# A nanobody against the helical face of a spore coat protein

The surface this nanobody covers lies on a spore coat protein from Eubacteriales. It comprises two helical stretches and the C-terminal tail, with hydrophobic side chains set among charged and polar ones.

Target sequence: MFKLYQEDMLSFYFNRSLGLEEVLMKKYDFFKKMIKDPILEDMINDFKKNSKEHIKELNDKMKRLGIQ

Starting nanobody: QVQLQESGGGLVQPGGSLRLSCAASGLTVSDYAMGWFRQAPGKEREFVAMISSSVDLTDYADSVKGRFTISRDNGKNTVYLQMDSLKPEDTAVYYCAAQRGLRRAWFFAANYDSWGQGTQVTVSS

Predicted starting complex, target first:
């Protein structure tokens, strides 16, 4: 009972974090279309790379913990 | 109404290649995390590969890395699984699946809302 409740809470927070990272990726793509400065474009690409790494880490953690 | 229809399965010798297709209607593949799963007789359905346009990611099960490639053609609203260097242990029914956006971890079949009927892949010497 208590362990199952903890897994449900972790599932909620981890899946919400995946959703937030997806929103952030969409914002980077939108903002990138408006940028004309190559330095700023490179900075946005770095932010996207970091976000993708976070997404992979969240998914891998949930897999290791068996949390859906 | 969402429909996913797999095709391209068949009988192939070890070391051979097949390309599976998943044609979608009722959804736009670029708005979904699209996955391939497989189920061998007597086993649970297992994750094979995923592609998501919204986060620009692909991922693969360790057992297929380097041999399988997932891709998509948005113009045809279709996802593909190119399977090379096939082994007898790849024998299974392969299913295409979809979850809207990337809202849940993609390794778990329970997190996908839409499924195809499956296509049989048999690798036999």
């Amino acid at each position: 009972m208590f362990k199952l409740y903890q897994e449900d809470m972790l599932s909620f927070y981890f899946n919400r974090s995946l959703g937030l990272e997806e929103v952030l990726m969409k914002k980077y793509d939108f903002f990138k279309k408006m940028i004309k400065d190559p330095i700023l474009e490179d900075m946005i690409n770095d932010f996207k790379k970091n976000s993708k790494e976070h997404i992979k880490e969240l998914n891998d953690k949930m897999k290791r913990l068996g949390i859906q | 109404q969402v429909q996913l229809q797999e095709s391209g399965g068949g009988l192939v010798q070890p070391g051979g290649s097949l390309r599976l297709s998943c044609a979608a209607s009722g959804l736009t593949v670029s708005d979904y995390a699209m996955g391939w799963f497989r189920q061998a007789p007597g086993k649970e359905r297992e994750f094979v590969a995923m592609i998501s346009s919204s986060v620009d990611l692909t991922d693969y099960a360790d057992s297929v890395k380097g041999r399988f490639t997932i891709s998509r053609d948005n113009g045809k609203n279709t996802v593909y699984l190119q399977m090379d260097s096939l082994k007898p242990e790849d024998t299974a029914v392969y299913y295409c699946a979809a979850q809207r956006g990337l809202r849940r971890a993609w390794f778990f079949a329970a997190n996908y809302d839409s499924w195809g009927q499956g296509t049989q892949v048999t690798v036999s010497s």

Residues are numbered sequentially along each chain, without an antibody numbering scheme. All structures and outcomes here are computed predictions, untested by experiment.

The target's first stretch runs from Asn15 to Lys26, its second from Lys52 to Lys63, and its tail from Gly66 to Gln68. The nanobody engages them mainly through two complementarity-determining loops. CDR2 lies against target Glu22, Met25, Lys52, Ile55 and Lys56, while CDR3 reaches from the first stretch across the second to the tail. Each step modifies the best design so far, called the reference, and is judged against it.

## CDR3 and the surface from target Asn15 to Val23

Step 1 makes the CDR3 substitution Arg103→Ile, which is predicted to boost binding greatly. The arginine only grazes target Asn15, whereas isoleucine rests against target Leu18 and Glu22 and makes a backbone hydrogen bond to the latter. Binder Leu102 gives up its own backbone bond to that glutamate and settles onto target Gly19 and Val23. A compact, branched hydrophobic residue probably seats the loop better on this helix. The variant becomes the reference.

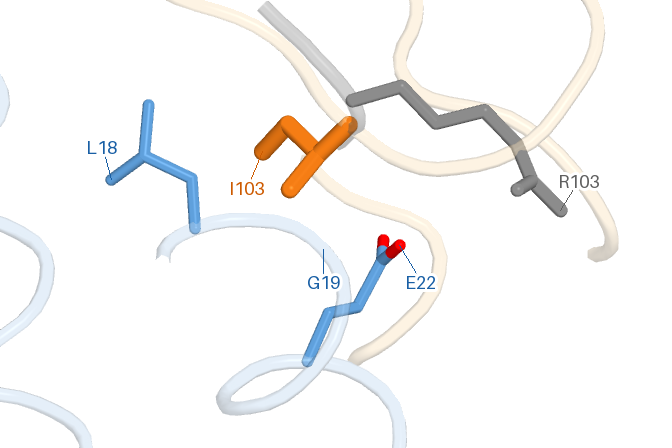
Arg103→Ile beside target Leu18, Gly19 and Glu22, with the old side chain in gray, the new one in orange and target residues in blue. Dashes in these pictures mark polar contacts in a single prediction; the text follows the consensus of the predictions, so the two can differ.

In step 2, Ile103→Leu/Asn111→Asp in CDR3 is predicted to diminish binding sharply. In the reference, Ile103 lies on target Leu18 and Glu22, and Asn111 merely brushes target Asn15 and Gln68. The variant cannot be placed reliably, so its contacts are unknown. Either the altered branching or the added negative charge could be responsible, and neither is kept.

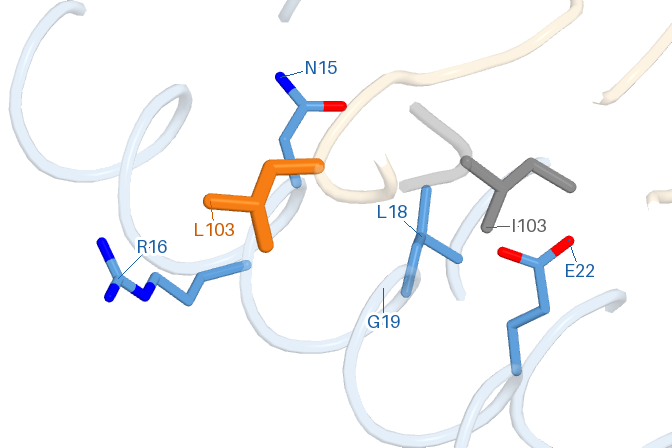
Ile103→Leu near target Leu18, Gly19 and Glu22, with the variant superimposed on the reference pose.

Step 3 combines Asp56→Lys/Ala105→Arg, in CDR2 and CDR3, and the variant is predicted to bind far more weakly. It has no dependable binding geometry, but the reference suggests two hazards. Binder Asp56 makes a backbone hydrogen bond with target Lys52, so a lysine could bring like charges together. Binder Ala105 sits against target Asn15 and Met62, where a long, charged arginine may fit poorly. The reference stands.

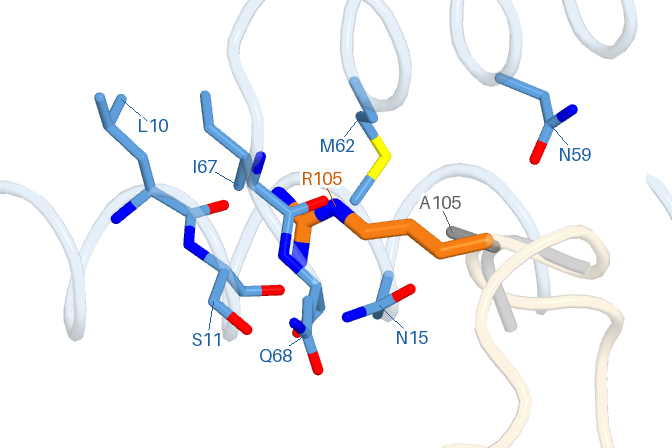
Ala105→Arg, overlaid on the reference pose, near target Asn15, Asn59, Met62 and Gln68.

With Arg104→Gly/Phe107→Met in step 4, the modelled interface deteriorates. Glycine keeps little of the arginine's packing against target Asn15 and may make CDR3 more flexible. Methionine meets target Asn59 and Lys63 as phenylalanine does, but neighboring binder Phe108 loses contact with Lys63. The two effects cannot be separated, and the pair is dropped.

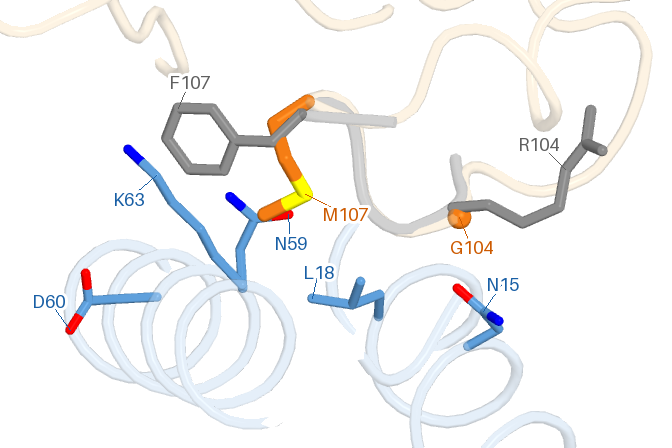
Arg104→Gly/Phe107→Met with target Asn15, Leu18, Asn59 and Lys63.

## Side chains along the two helical stretches

Step 5 introduces Leu57→Arg in CDR2, and the nanobody is predicted to bind worse. Leucine lies against target Lys52 and Lys56. Arginine retains only the second contact, and binder Asp56 loses its backbone hydrogen bond with target Lys52. Lysine has a hydrocarbon stem and a positive tip, so this patch plausibly suits a nonpolar partner better than another cation. Leucine stays.

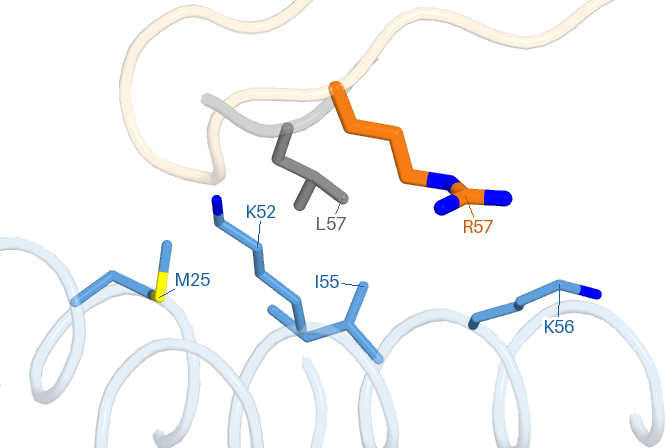
Leu57→Arg among target Met25, Lys52, Ile55 and Lys56.

Step 6, Leu102→Gln/Asn111→Ser in CDR3, is predicted to diminish binding greatly. Glutamine keeps the leucine's contact with target Gly19 but loses Val23, and serine has no persistent contact where asparagine had marginal ones. Lost hydrophobic packing is a reasonable explanation. However, binder Asn111 also changes in step 2, so it may have a role in supporting the loop. Neither substitution is retained.

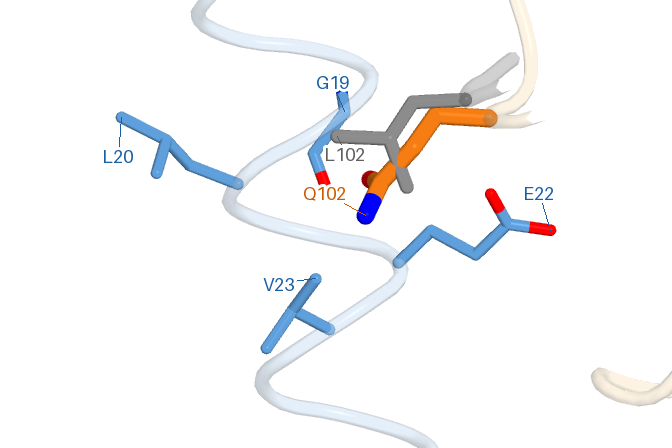
Leu102→Gln facing target Gly19, Leu20, Glu22 and Val23.

In step 7, the CDR3 variant Phe107→Leu is predicted to bind more weakly. Both side chains touch target Asn59 and Lys63, so their partners alone do not explain the loss. A broad aromatic ring may cover this surface more fully than leucine can. The reference is unchanged.

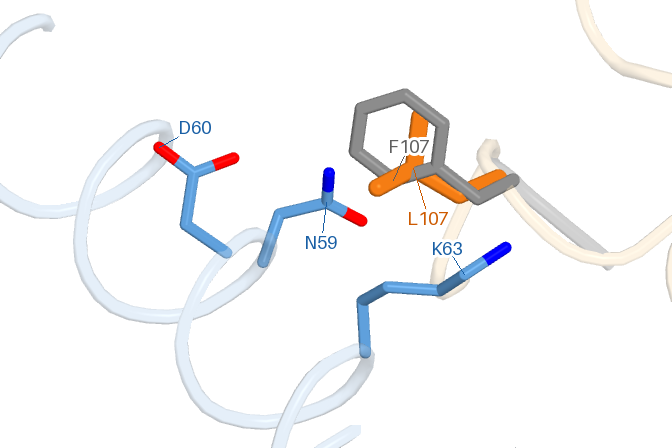
Phe107→Leu next to target Asn59, Asp60 and Lys63.

## The rim and center of the interface

Step 8 places Asp31→Glu in CDR1, and predicted binding is about the same. Either acid only just reaches target Lys26. Lengthening a peripheral side chain while preserving its charge appears to matter little, and the reference keeps aspartate.

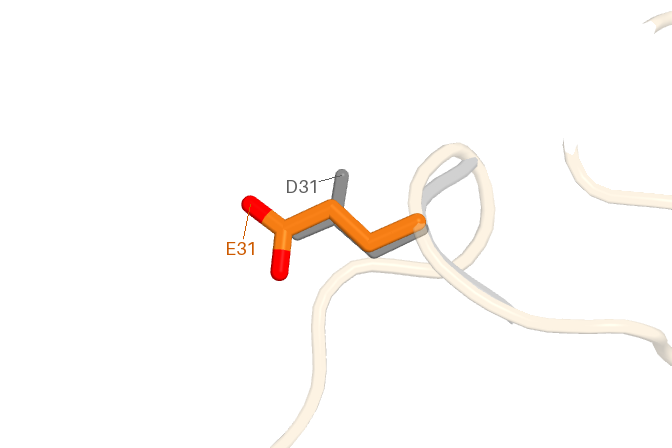
Asp31→Glu, with no target residue near enough to be drawn.

In step 9, Ser52→Thr/Ala105→Ser makes the modelled interface deteriorate severely. In CDR2, threonine loses the serine's faint contact with target Glu22. In CDR3, Ser105 preserves the alanine's backbone hydrogen bond to target Asn15 and its packing against target Met62. Such small changes do not account for the result, although a partly buried hydroxyl or a disturbed CDR2 conformation could be costly. The pair is discarded.

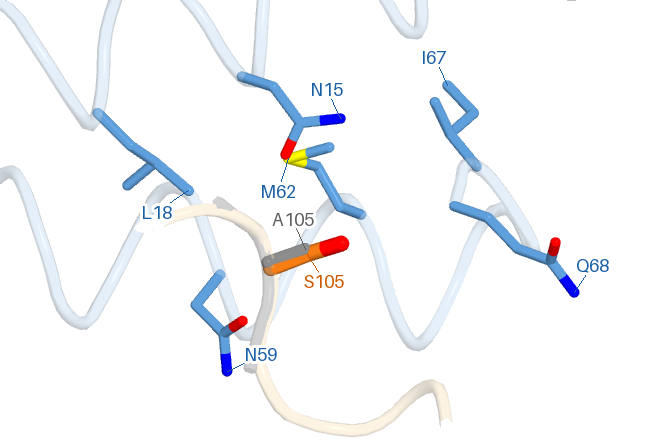
Ala105→Ser surrounded by target Asn15, Leu18, Asn59 and Met62.

Step 10 tests Asp56→Glu/Arg104→Phe, and the variant is predicted to bind worse. The longer CDR2 acid trades the backbone hydrogen bond with target Lys52 for a salt bridge to target Lys48 and contact with Met25, but it also approaches the negative target Asp29. In CDR3, phenylalanine lies against target Asn15 as arginine does, and Leu102 gains contact with target Glu22. The lost bond and the repulsion may outweigh these gains, though the arginine's removal could also contribute. The reference stands.

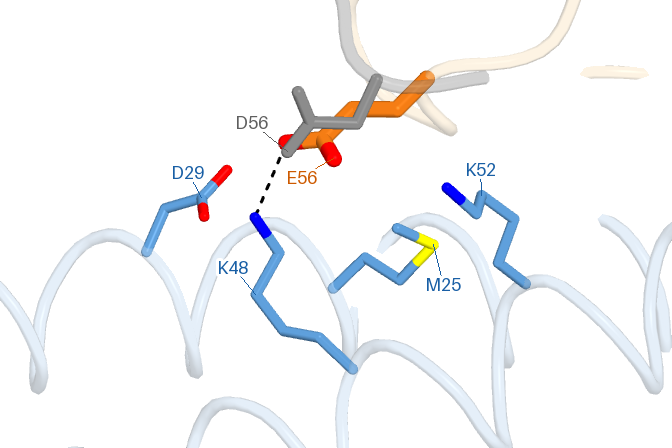
Asp56→Glu among target Met25, Asp29, Lys48 and Lys52.

## The target's C-terminal tail

Step 11, Ser54→Gly/Phe108→Lys, is predicted to diminish binding greatly. In CDR3, Phe108 spreads across target Met62, Lys63, Gly66, Ile67 and Gln68. Lysine touches and hydrogen-bonds to Gln68 alone, while binder Phe107 picks up target Met62. Position 54 in CDR2 has only glancing contacts before and after. Reduced aromatic cover of the tail, a more flexible CDR2, or both may be the cause, and neither change is kept.

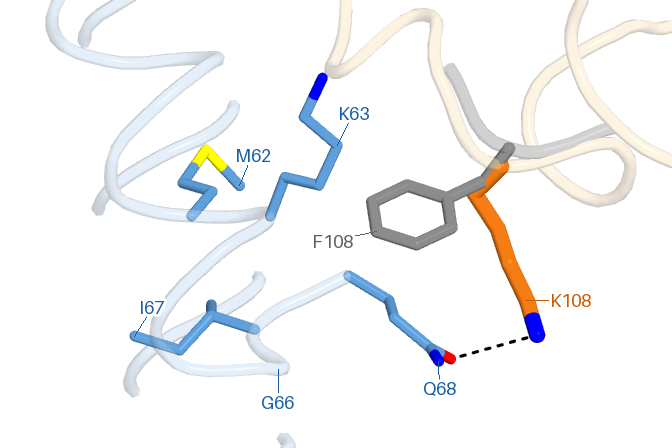
Phe108→Lys beside target Met62, Lys63, Gly66, Ile67 and Gln68.

Step 12, Phe107→Tyr/Phe108→Ser, is predicted to boost binding. Where Phe107 lies on target Asn59 and Lys63, tyrosine covers target Met62, Lys63 and Gln68 and hydrogen-bonds to the backbone of Met62 and Ile67. Serine replaces the broad contacts of Phe108 with packing and a hydrogen bond at target Gln68, and binder Asp59 gains packing against target Lys56.

Backbone groups near a helix end often lack partners, which may make this a good site for tyrosine. A small neighbor may also let its ring take over part of the vacated surface, although neither substitution is tested alone. Both enter the new reference.

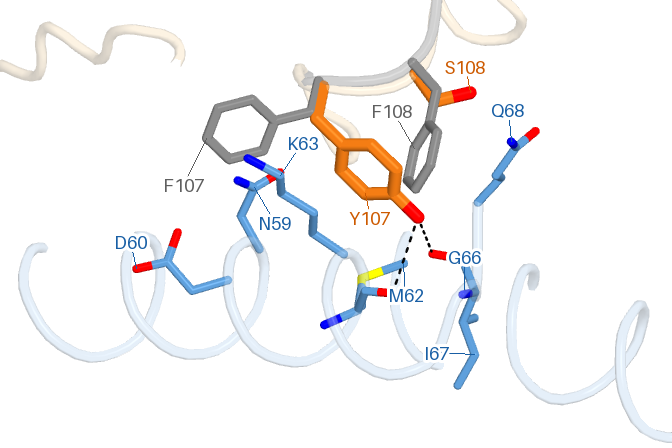
Phe107→Tyr/Phe108→Ser with target Asn59, Met62, Lys63, Ile67 and Gln68.

## Around target Glu22, Lys52 and Lys56

In step 13, the CDR3 variant Ile103→His is predicted to bind far more weakly. Histidine keeps the packing and backbone bond at target Glu22 and even adds a hydrogen bond there, but it loses target Leu18. Binder Lys65 also comes near the like-charged target Lys56. This single substitution suggests that a close hydrophobic fit is worth more here than an extra polar bond. Isoleucine stays.

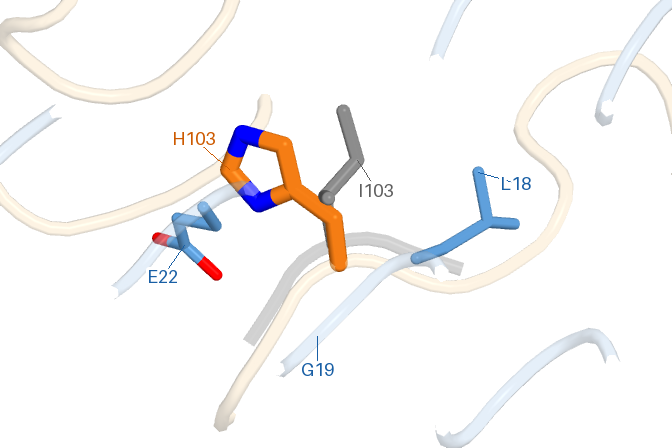
Ile103→His against target Leu18, Gly19 and Glu22.

Step 14 makes Asp59→Trp in CDR2, and the modelled interface deteriorates sharply. Aspartate forms a salt bridge with target Lys56, despite lying near target Asp60. Tryptophan gives this up and rests on target Ile55. Binder Ser54 and Val55 lose their hold on target Glu22, which bonds to binder Ser53 instead, while binder Val55 and Leu57 reach target Lys26 and Met25, respectively. The bulky ring seems to displace the whole loop, and aspartate is retained.

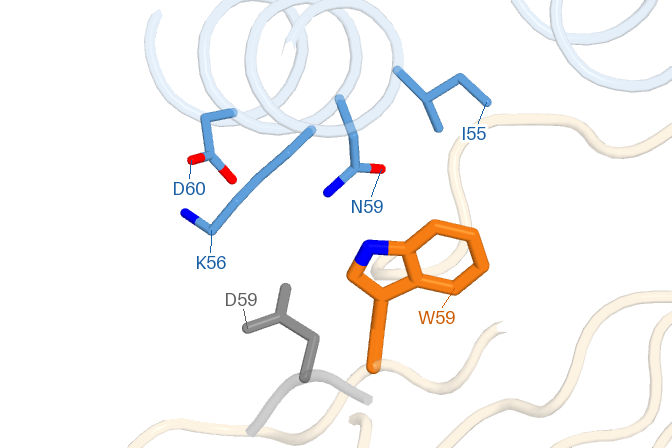
Asp59→Trp near target Ile55, Lys56, Asn59 and Asp60.

With Leu57→Met in step 15, the nanobody is predicted to bind about as well as before. Methionine preserves this CDR2 residue's contacts with target Lys52 and Ile55 and adds Lys56. Together with step 5, this suggests that nonpolar character matters more here than exact shape. The reference keeps leucine.

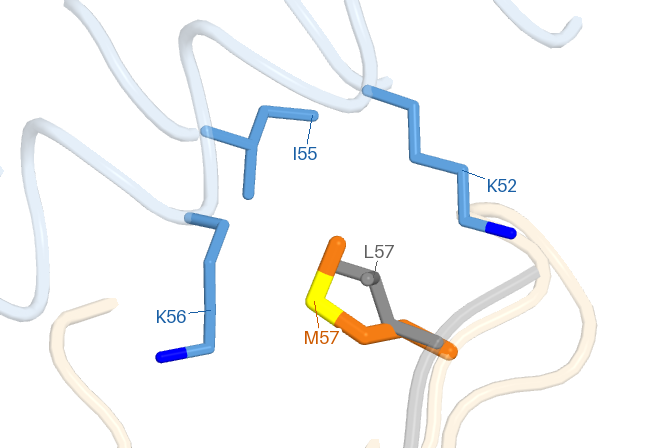
Leu57→Met alongside target Lys52, Ile55 and Lys56.

## CDR3 over target Asn59 and Met62

Step 16 pairs Ile103→Pro/Tyr107→His, and the variant is predicted to bind much worse. Proline, which has no backbone NH, still touches target Glu22 but loses the hydrogen bond to it and the contact with target Leu18. Histidine keeps the tyrosine's links to target Lys63 and Ile67, but exchanges Met62 and Gln68 for Asn59. Binder Trp106 gains target Leu18, while CDR2 loses the packing of Val55 against target Glu22 and Ile55 and the salt bridge from Asp56 to target Lys52. Either substitution could drive these scattered losses, and both are dropped.

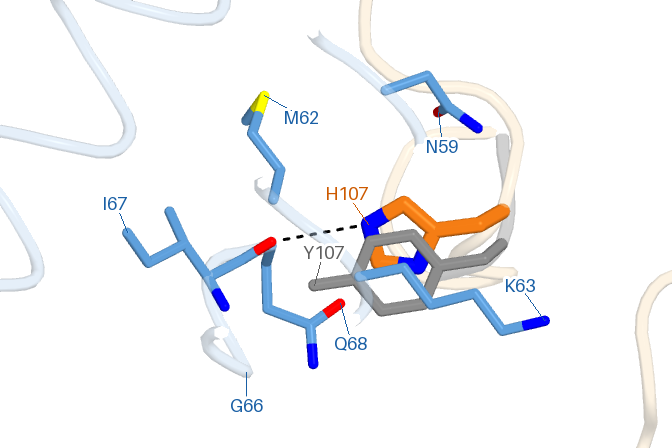
Tyr107→His with target Asn59, Met62, Lys63, Ile67 and Gln68.

In step 17, Ala105→His/Tyr107→Gln leaves predicted binding essentially unchanged. Glutamine hydrogen-bonds to target Asn59 and touches Lys63, but lacks the tyrosine's bonds to the target backbone. Histidine keeps the alanine's contacts, extends to target Lys63 and Gln68, and hydrogen-bonds to target Asn59 and the Ile67 backbone. Binder Asp59 and Trp106 both lose contact with target Lys56. Gains at position 105 may offset the losses elsewhere, and that position evidently can hold a larger residue in this combination. The reference stands.

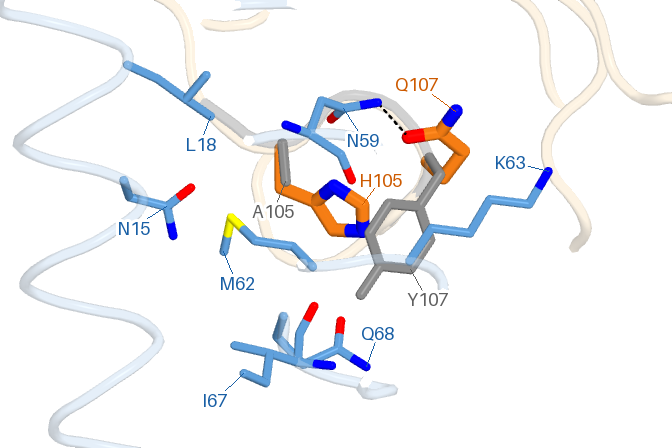
Ala105→His/Tyr107→Gln among target Asn15, Asn59, Met62, Lys63, Ile67 and Gln68.

## The whole interface

The best design is the reference from step 12, carrying Arg103→Ile/Phe107→Tyr/Phe108→Ser. It is predicted to bind far more tightly than the starting nanobody, and its interface is modelled with confidence.

Final sequence: QVQLQESGGGLVQPGGSLRLSCAASGLTVSDYAMGWFRQAPGKEREFVAMISSSVDLTDYADSVKGRFTISRDNGKNTVYLQMDSLKPEDTAVYYCAAQRGLIRAWYSAANYDSWGQGTQVTVSS

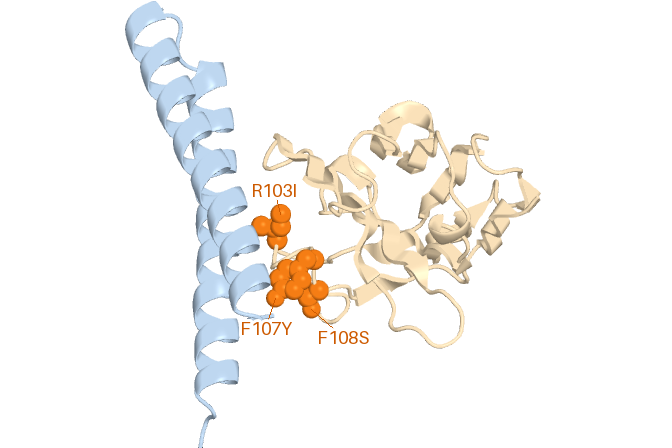
The final complex, with the target in pale blue, the binder in pale orange and the side chains that differ from the start as orange spheres.

On the target's first helical stretch, the predictions favor well-fitted aliphatic side chains: binder Ile103 against target Leu18, with a backbone bond to Glu22, and binder Leu102 over target Gly19 and Val23. At the tail they favor binder Tyr107 and Ser108 together, a hydrogen-bonding ring beside a small polar residue. Between these sites, binder Arg104 and Ala105 hold target Asn15. Binder Trp106 covers target Ile55, Lys56 and Asn59, although its importance is untested.

In CDR2, the predictions favor aspartates at binder positions 56 and 59, paired with target Lys52 and Lys56, and a nonpolar leucine or methionine at position 57. Binder Ser54 and Val55 complete the surface at target Glu22.

The single substitutions argue against arginine or histidine at binder position 103, arginine at 57, tryptophan at 59 and leucine at 107. Paired changes advise caution, with less certainty, about a polar residue at 102, added positive charge at 56, 105 or 108, and even conservative changes at 52, 103, 105 or 111. Overall, the predictions favor new hydrogen bonds where the target's hydrophobic patches stay closely covered and CDR2 keeps its place.